# Side-chain replacements in a minibinder against a viral S-adenosyl-L-methionine hydrolase

The target is a viral S-adenosyl-L-methionine hydrolase. Its site combines a helix bearing acidic and nonpolar side chains with a neighbouring loop that offers hydrophobic residues and backbone hydrogen-bonding groups.

Target sequence: MIYTNEPANIFYMYVSAARADRPDVVNLARHNQLKRDIMNGLGMYGEIVQTGITGYFREAGQDVATEERTIKVACRTREECICLTQLVCRAYQQDCALVIKSQTHSAALMSCPEGLAYKAERLNGSLQQVDAPTGECYSVDANGTIWEVV

Starting binder, 93 residues: DDDLSVEEIKLLLKIAKKLLEKAKKNKGVDKDEIIKFIKRVLKLAKKNGAPENVIPYLAVVIERLEEGDKDDDDIDVILEKIIRILEYILKNQ

In silico complex, binder last:
Amino acid sequence: MIYTNEPANIFYMYVSAARADRPDVVNLARHNQLKRDIMNGLGMYGEIVQTGITGYFREAGQDVATEERTIKVACRTREECICLTQLVCRAYQQDCALVIKSQTHSAALMSCPEGLAYKAERLNGSLQQVDAPTGECYSVDANGTIWEVV
Amino acid sequence: DDDLSVEEIKLLLKIAKKLLEKAKKNKGVDKDEIIKFIKRVLKLAKKNGAPENVIPYLAVVIERLEEGDKDDDDIDVILEKIIRILEYILKNQ
């Protein structure tokens, strides 16, 4: 018997409120406020399913990855994904959010470019548990499990 | 003024619950009917000072429903959220 605790047709979003040009105490306050915004959103931003995640992102031309406090949010519809992306892009000045389909683990980056309600860019590969990161973007959850789109 | 708003909220809530029941029973809810209904909810939300995130959420829902070949299995989730919104607005009158 295969045990699963996730409903079909869930989008998992990985979002952050962190900015690299801010002190850690400011980024912690932003993280806590983003959690409150989602919790108080009447489900329109989805529901938080995990915290204690560290996201790692290496910018083009950088040798060192940036660490960010990351929130995993379950969204039942694309509209929730879009609204959460708008929140983090517009209120928390994030470039994008990672969106994962639960059934296929397929991955996309969702953003809010000027003049568009949203934009989604499909990534090659799918979100997988890995023993060691190989690329520029990955996350480590509270249990120490490493996740990467490969 | 505001008394008429309470009556309108109650009416829209009844309509949302009927539409949800039709969607759950797989009775073929008319997409155009859903869009018209959500537009009425949007007007009411603007008029009654709904929480800040309600207006953009409803706008996104309307835009997506108007745009596309959308799988109908999301309609019940959308209607559940709309009921939650209407109940919140009603409680805060």

Binder helices 3 and 4 initially face the target loop around L42 and M44 and the target helix around E79 and C83. All structures here are predicted, and every binding outcome is computed from them rather than measured.

## V77A/I85R

In the starting binder, V77 rests against target R76 and T77, and I85 against target M44. If V77A/I85R is introduced, the predicted verdict for binding is severe impairment. No reliable complex emerges. Plausibly, alanine gives up packing while arginine brings charge to a nonpolar contact. The starting design remains the running best.

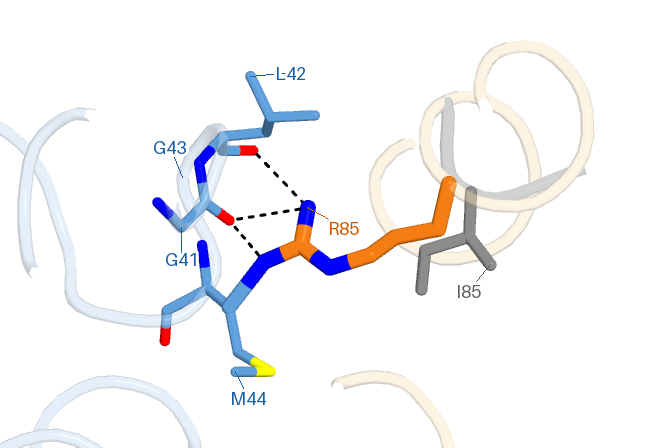
Binder I85R beside target G41, L42, G43 and M44, with the old side chain gray, the new one orange and target residues blue. In every panel, a dashed line is a polar contact in that particular model; the text counts only contacts that most of the models share.

## R64K/Y88F

Binder R64 forms a salt bridge with target E79, hydrogen-bonds to target Y118 and lies against target R78 and I82. Binder Y88 touches target L42. Predicted affinity following R64K/Y88F decreases, and the pair is dropped. F88 keeps its contact and K64 still bonds to target Y118, but the salt bridge disappears, as does the hydrogen bond from binder K81 to target G43. The shorter lysine may span these partners less well.

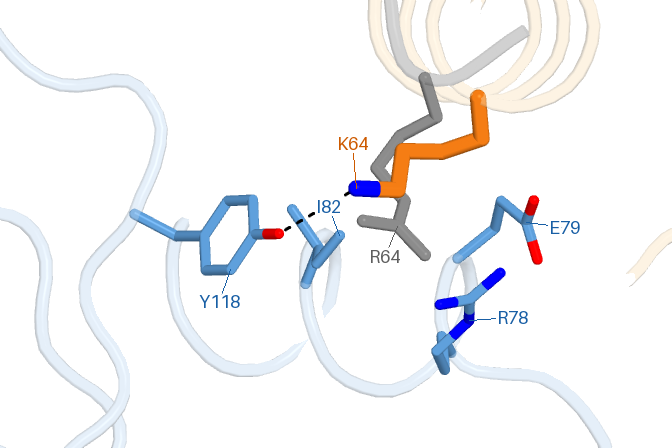
Binder R64K with target R78, E79, I82 and Y118.

## N53S/A59Q

Binder N53 hydrogen-bonds to the backbone of target G41 and touches target M44 and Y45, while A59 has no steady partner. The predicted effect on affinity is strongly beneficial, and this candidate becomes the running best. S53 keeps the bond and nestles against target G41 and Y45. Binder P51 and K81 gain contacts with target L42 and M44, respectively. Since Q59 stays unengaged, closer seating by the small serine is a likely, though unisolated, explanation.

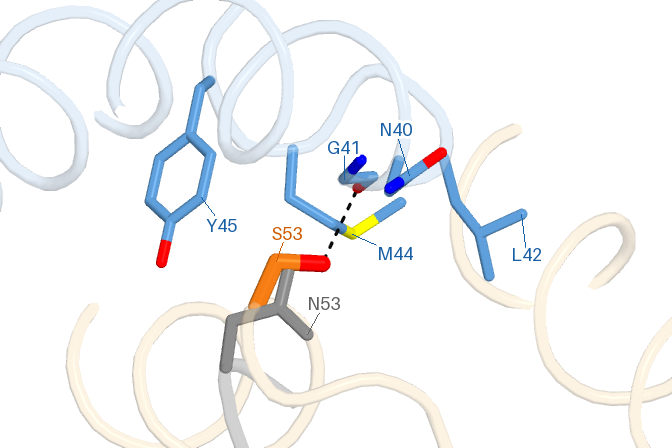
Binder N53S with target N40, G41, L42, M44 and Y45.

## R64Y/K70H

In the running best, binder R64 and K70 both form salt bridges with target E79. Grafting on R64Y/K70H is predicted to loosen the grip greatly, so neither is kept. The candidate cannot be placed with confidence, possibly because two positive charges facing the same carboxylate are removed together.

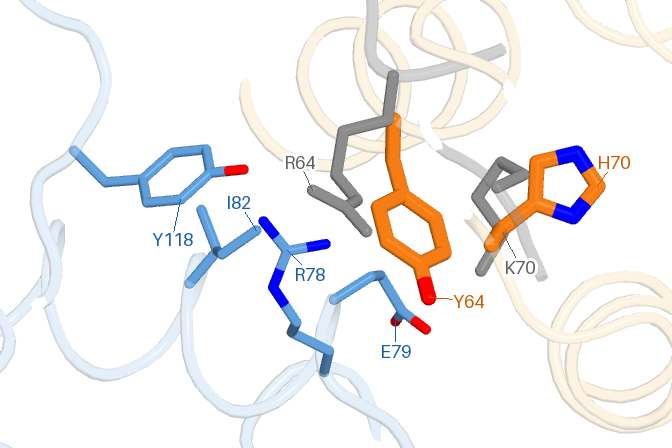
Binder R64Y/K70H with target R78, E79, I82 and Y118.

## V77A/Y88G

Binder V77 contacts target R76 and T77, and Y88 covers target L42. Computed affinity after V77A/Y88G stands far below that of the running best. The binding geometry becomes uncertain. Both replacements remove packing surface, and glycine may also destabilize helix 4.

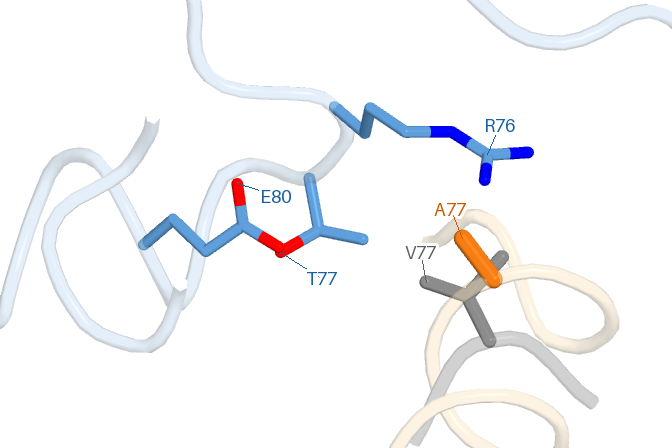
Binder V77A with target R76, T77 and E80.

## P56A/V61L

Binder P56 grazes target C83, and V61 sits against target E79. With P56A/V61L, the expected verdict is impaired binding, and the running best stays. Both new residues keep the old contacts. Binder Y57 gains target E79 and E80, while K81 loses its packing against target G43. The larger leucine may disturb the fit, but the contacts give no clear explanation.

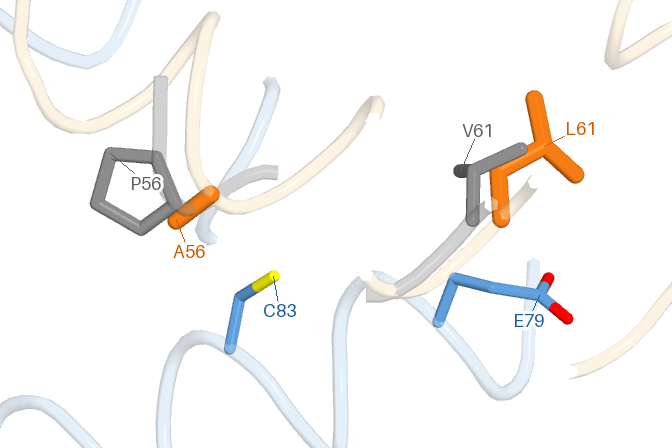
Binder P56A/V61L with target E79 and C83.

## E63L/R64K

Binder E63 brushes target A117, while R64 engages target R78, E79 and Y118. Modelled affinity following E63L/R64K decreases relative to the running best. Binder L63 and Q59 now reach target L116, but K64 again lacks the salt bridge. Both candidates containing R64K lose this interaction and fare worse, suggesting that positive charge alone cannot substitute for arginine's reach and geometry.

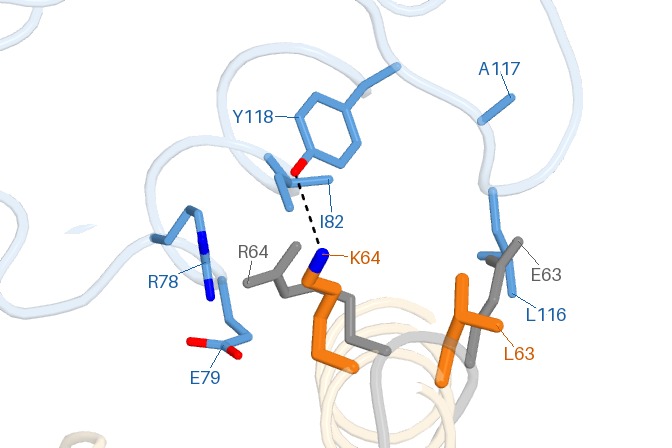
Binder E63L/R64K with target R78, E79, L116, A117 and Y118.

## R64H/R84Y

Binder R64 pairs with target E79. Binder R84 pairs with target E47 and both touches target L42 and bonds to its backbone. The computed effect on affinity is strongly detrimental, and the pair is discarded. H64 hydrogen-bonds to target E79 and Y84 leans on target L42, but both salt bridges vanish, along with the bonds to target Y118 and L42. These polar losses probably contribute.

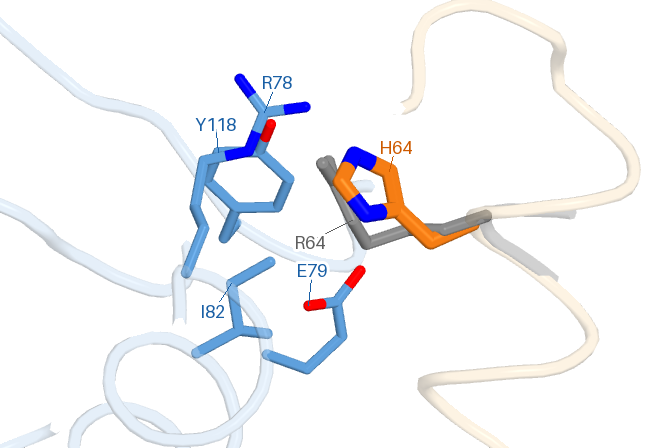
Binder R64H with target R78, E79, I82 and Y118.

## E52Q/V54I

Binder E52 only skims target Y45, and V54 lightly meets target L42 and M44. Adding E52Q/V54I sharply loosens the predicted grip, so the running best is retained. I54 settles against target L42, while binder P51 loses that contact. Crowding at the loop is possible, although such modest contact changes hardly explain the size of the drop.

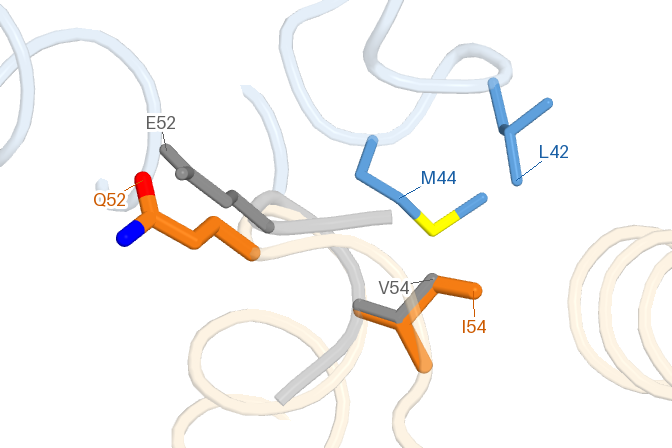
Binder E52Q/V54I with target L42 and M44.

## V54M/K81N

Binder V54 lies at the edge of target L42 and M44, and K81 runs along target G43 and M44 to a salt bridge with target E80. Predicted affinity after V54M/K81N stands far below that of the running best. No dependable arrangement is found. Short, neutral asparagine cannot reproduce the salt bridge, and methionine may crowd the loop.

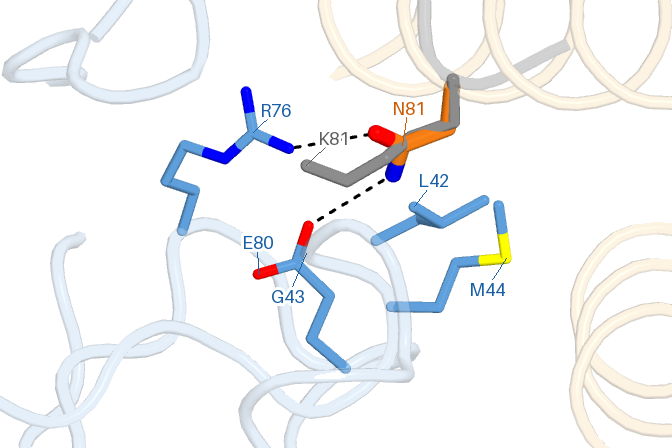
Binder K81N with target L42, G43, M44, R76 and E80.

## S53D/E80A

Binder S53 bonds to the backbone of target G41, and binder E80 forms a salt bridge with target R76. If S53D/E80A is introduced, binding is expected to suffer greatly, and neither replacement is carried forward. The complex is too uncertain to read. Charged aspartate lacks serine's hydrogen-bond donor and alanine cannot pair with arginine, so either could be responsible.

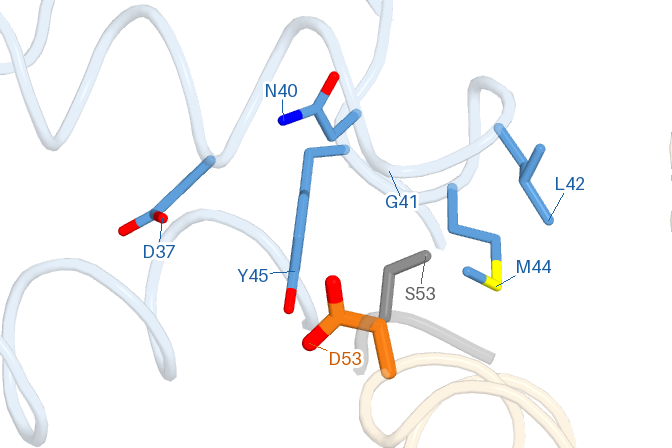
Binder S53D with target D37, N40, G41, M44 and Y45.

## P56L/D73H

Binder P56 makes marginal contact with target C83, and D73 has no lasting contact. Predicted affinity following P56L/D73H increases, making this candidate the running best. L56 fits against target C83 and Q86, whereas H73 only grazes target Y3 and N5. The binder shifts: its V29 forms a backbone-to-backbone hydrogen bond with target I2, its K31 touches the same residue, and its Y57 reaches target E79. Leucine plausibly fills space that proline leaves open, although its contribution is not isolated.

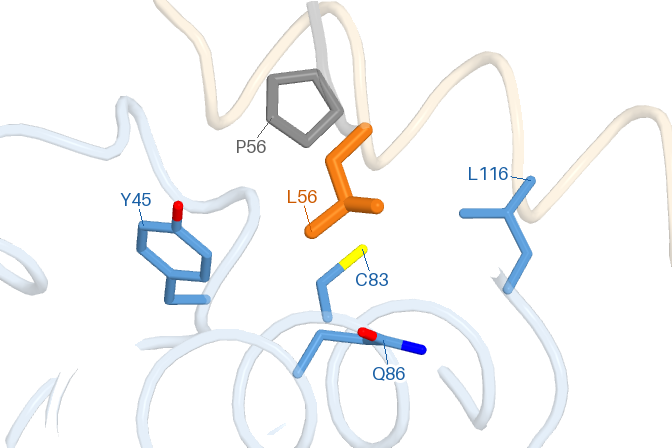
Binder P56L with target Y45, C83, Q86 and L116.

## E21S/K70M

Neither binder E21, in helix 1, nor K70, in a loop, steadily contacts the target in the running best. The modelled effect of E21S/K70M on affinity is strongly detrimental, and the pair is rejected. Neither new residue engages the target, yet the binder moves. It loses the V29 and K31 contacts with target I2, and its S53 trades the bond to target G41 for one to target Y45. New packing against target M44 and L87 apparently does not compensate. The cause seems indirect and remains unclear.

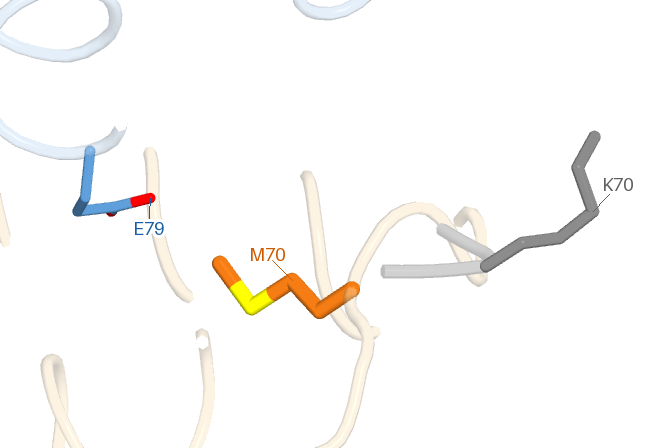
Binder K70M near target E79, with the old binder laid onto the new pose.

## D72Y/K81Q

Binder D72 scarcely reaches target N5. Binder K81 bonds to the backbone of target G43, touches target M44 and pairs with target E80. Grafting D72Y/K81Q onto the running best greatly weakens its computed grip, so both are dropped. No trustworthy placement results, as with the earlier neutral replacement of K81. This points to a need for the lysine, although each candidate carries a second change.

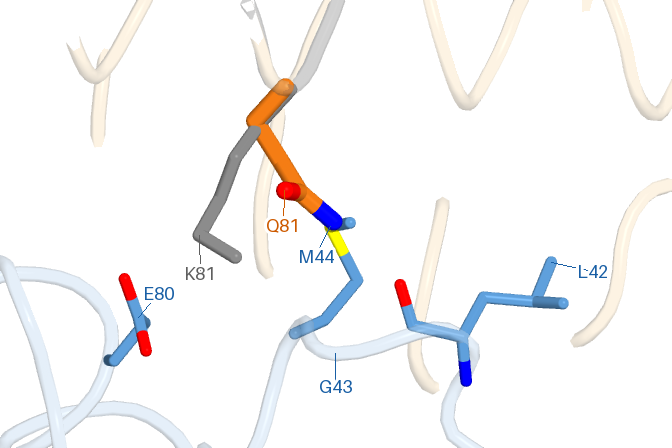
Binder K81Q with target L42, G43, M44 and E80, the variant laid onto the earlier design's pose.

## K70M/R84T

Binder K70 has no steady partner, while R84 engages target L42 and E47. Expected affinity after K70M/R84T stands about level with that of the running best, which is retained. T84 loses steady contact, and binder V29, K31 and I75 release target I2. Meanwhile M70 meets target E79 and binder D74 meets target T77, which may offset those losses.

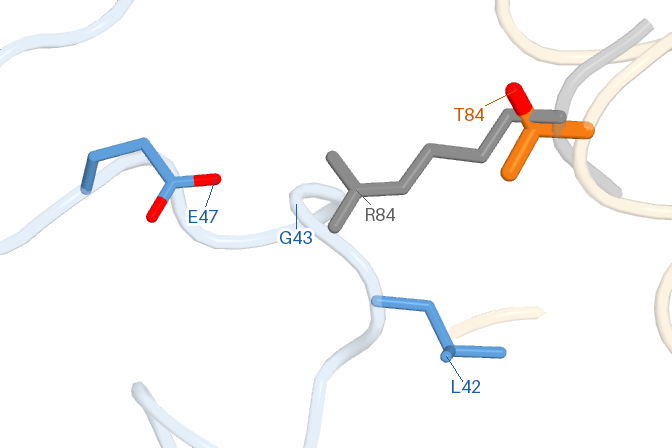
Binder R84T with target L42, G43 and E47.

## V54A/K70M

Binder V54 lightly touches target L42 and M44, and K70 is again unengaged. With V54A/K70M, the predicted verdict is essentially no change, and the running best stays. A54 just brushes target M44, suggesting that valine adds little. As in the preceding candidate, contacts with target E79 and T77 appear while those with target I2 go. K70M is thus tolerated in two pairings, which casts suspicion on E21S, alone or in combination, for the earlier decline.

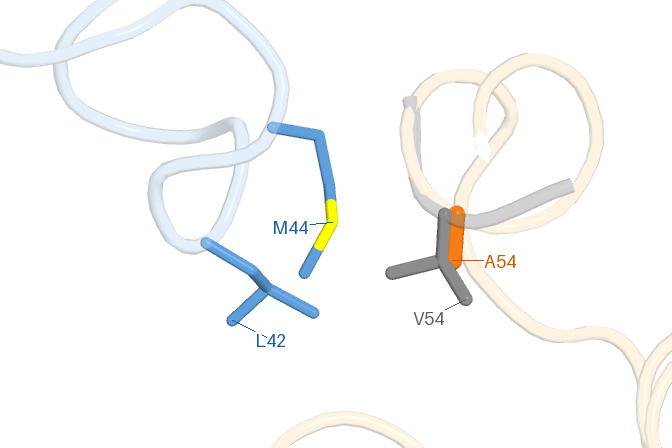
Binder V54A with target L42 and M44.

## N53S/P56L/A59Q/D73H

The best design overall carries these four replacements. Its modelled interface is confident, and its predicted binding is far better than that of the start.

Final sequence: DDDLSVEEIKLLLKIAKKLLEKAKKNKGVDKDEIIKFIKRVLKLAKKNGAPESVILYLQVVIERLEEGDKDDHDIDVILEKIIRILEYILKNQ

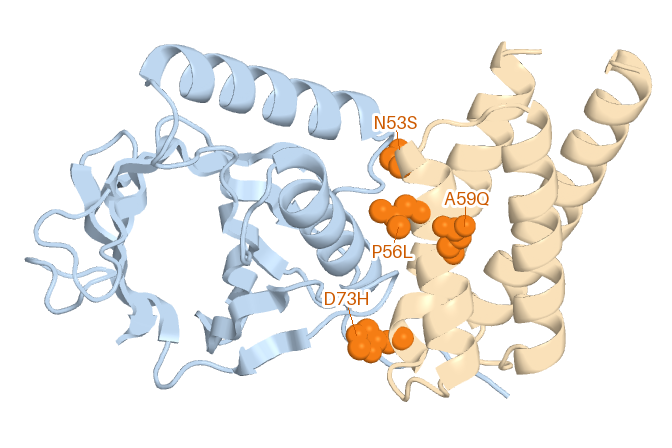
The whole final complex, with the target pale blue, the binder pale orange and side chains that differ from the start as orange spheres.

On binder helix 3, the predictions favor a small hydrogen-bond donor at position 53 for the target G41 backbone, a leucine-sized nonpolar group at 56 for target C83 and Q86, and arginine at 64 for target E79 and Y118. Binder Y57, V60 and V61 supply the packing between them. On helix 4, they favor lysine at 81 for target G43 and E80, an acid at 80 for target R76, and hydrophobic surface at 77, 85 and 88 for target T77, M44 and L42, respectively. Binder R84 and the contacts with target I2 appear dispensable when other contacts form.

Because every candidate pairs two replacements, these assignments are inferences. With that caution, the predictions argue against replacing binder R64, neutralizing K81, placing charge at 53 or 85, enlarging position 54, or trimming the side chains at 77 and 88.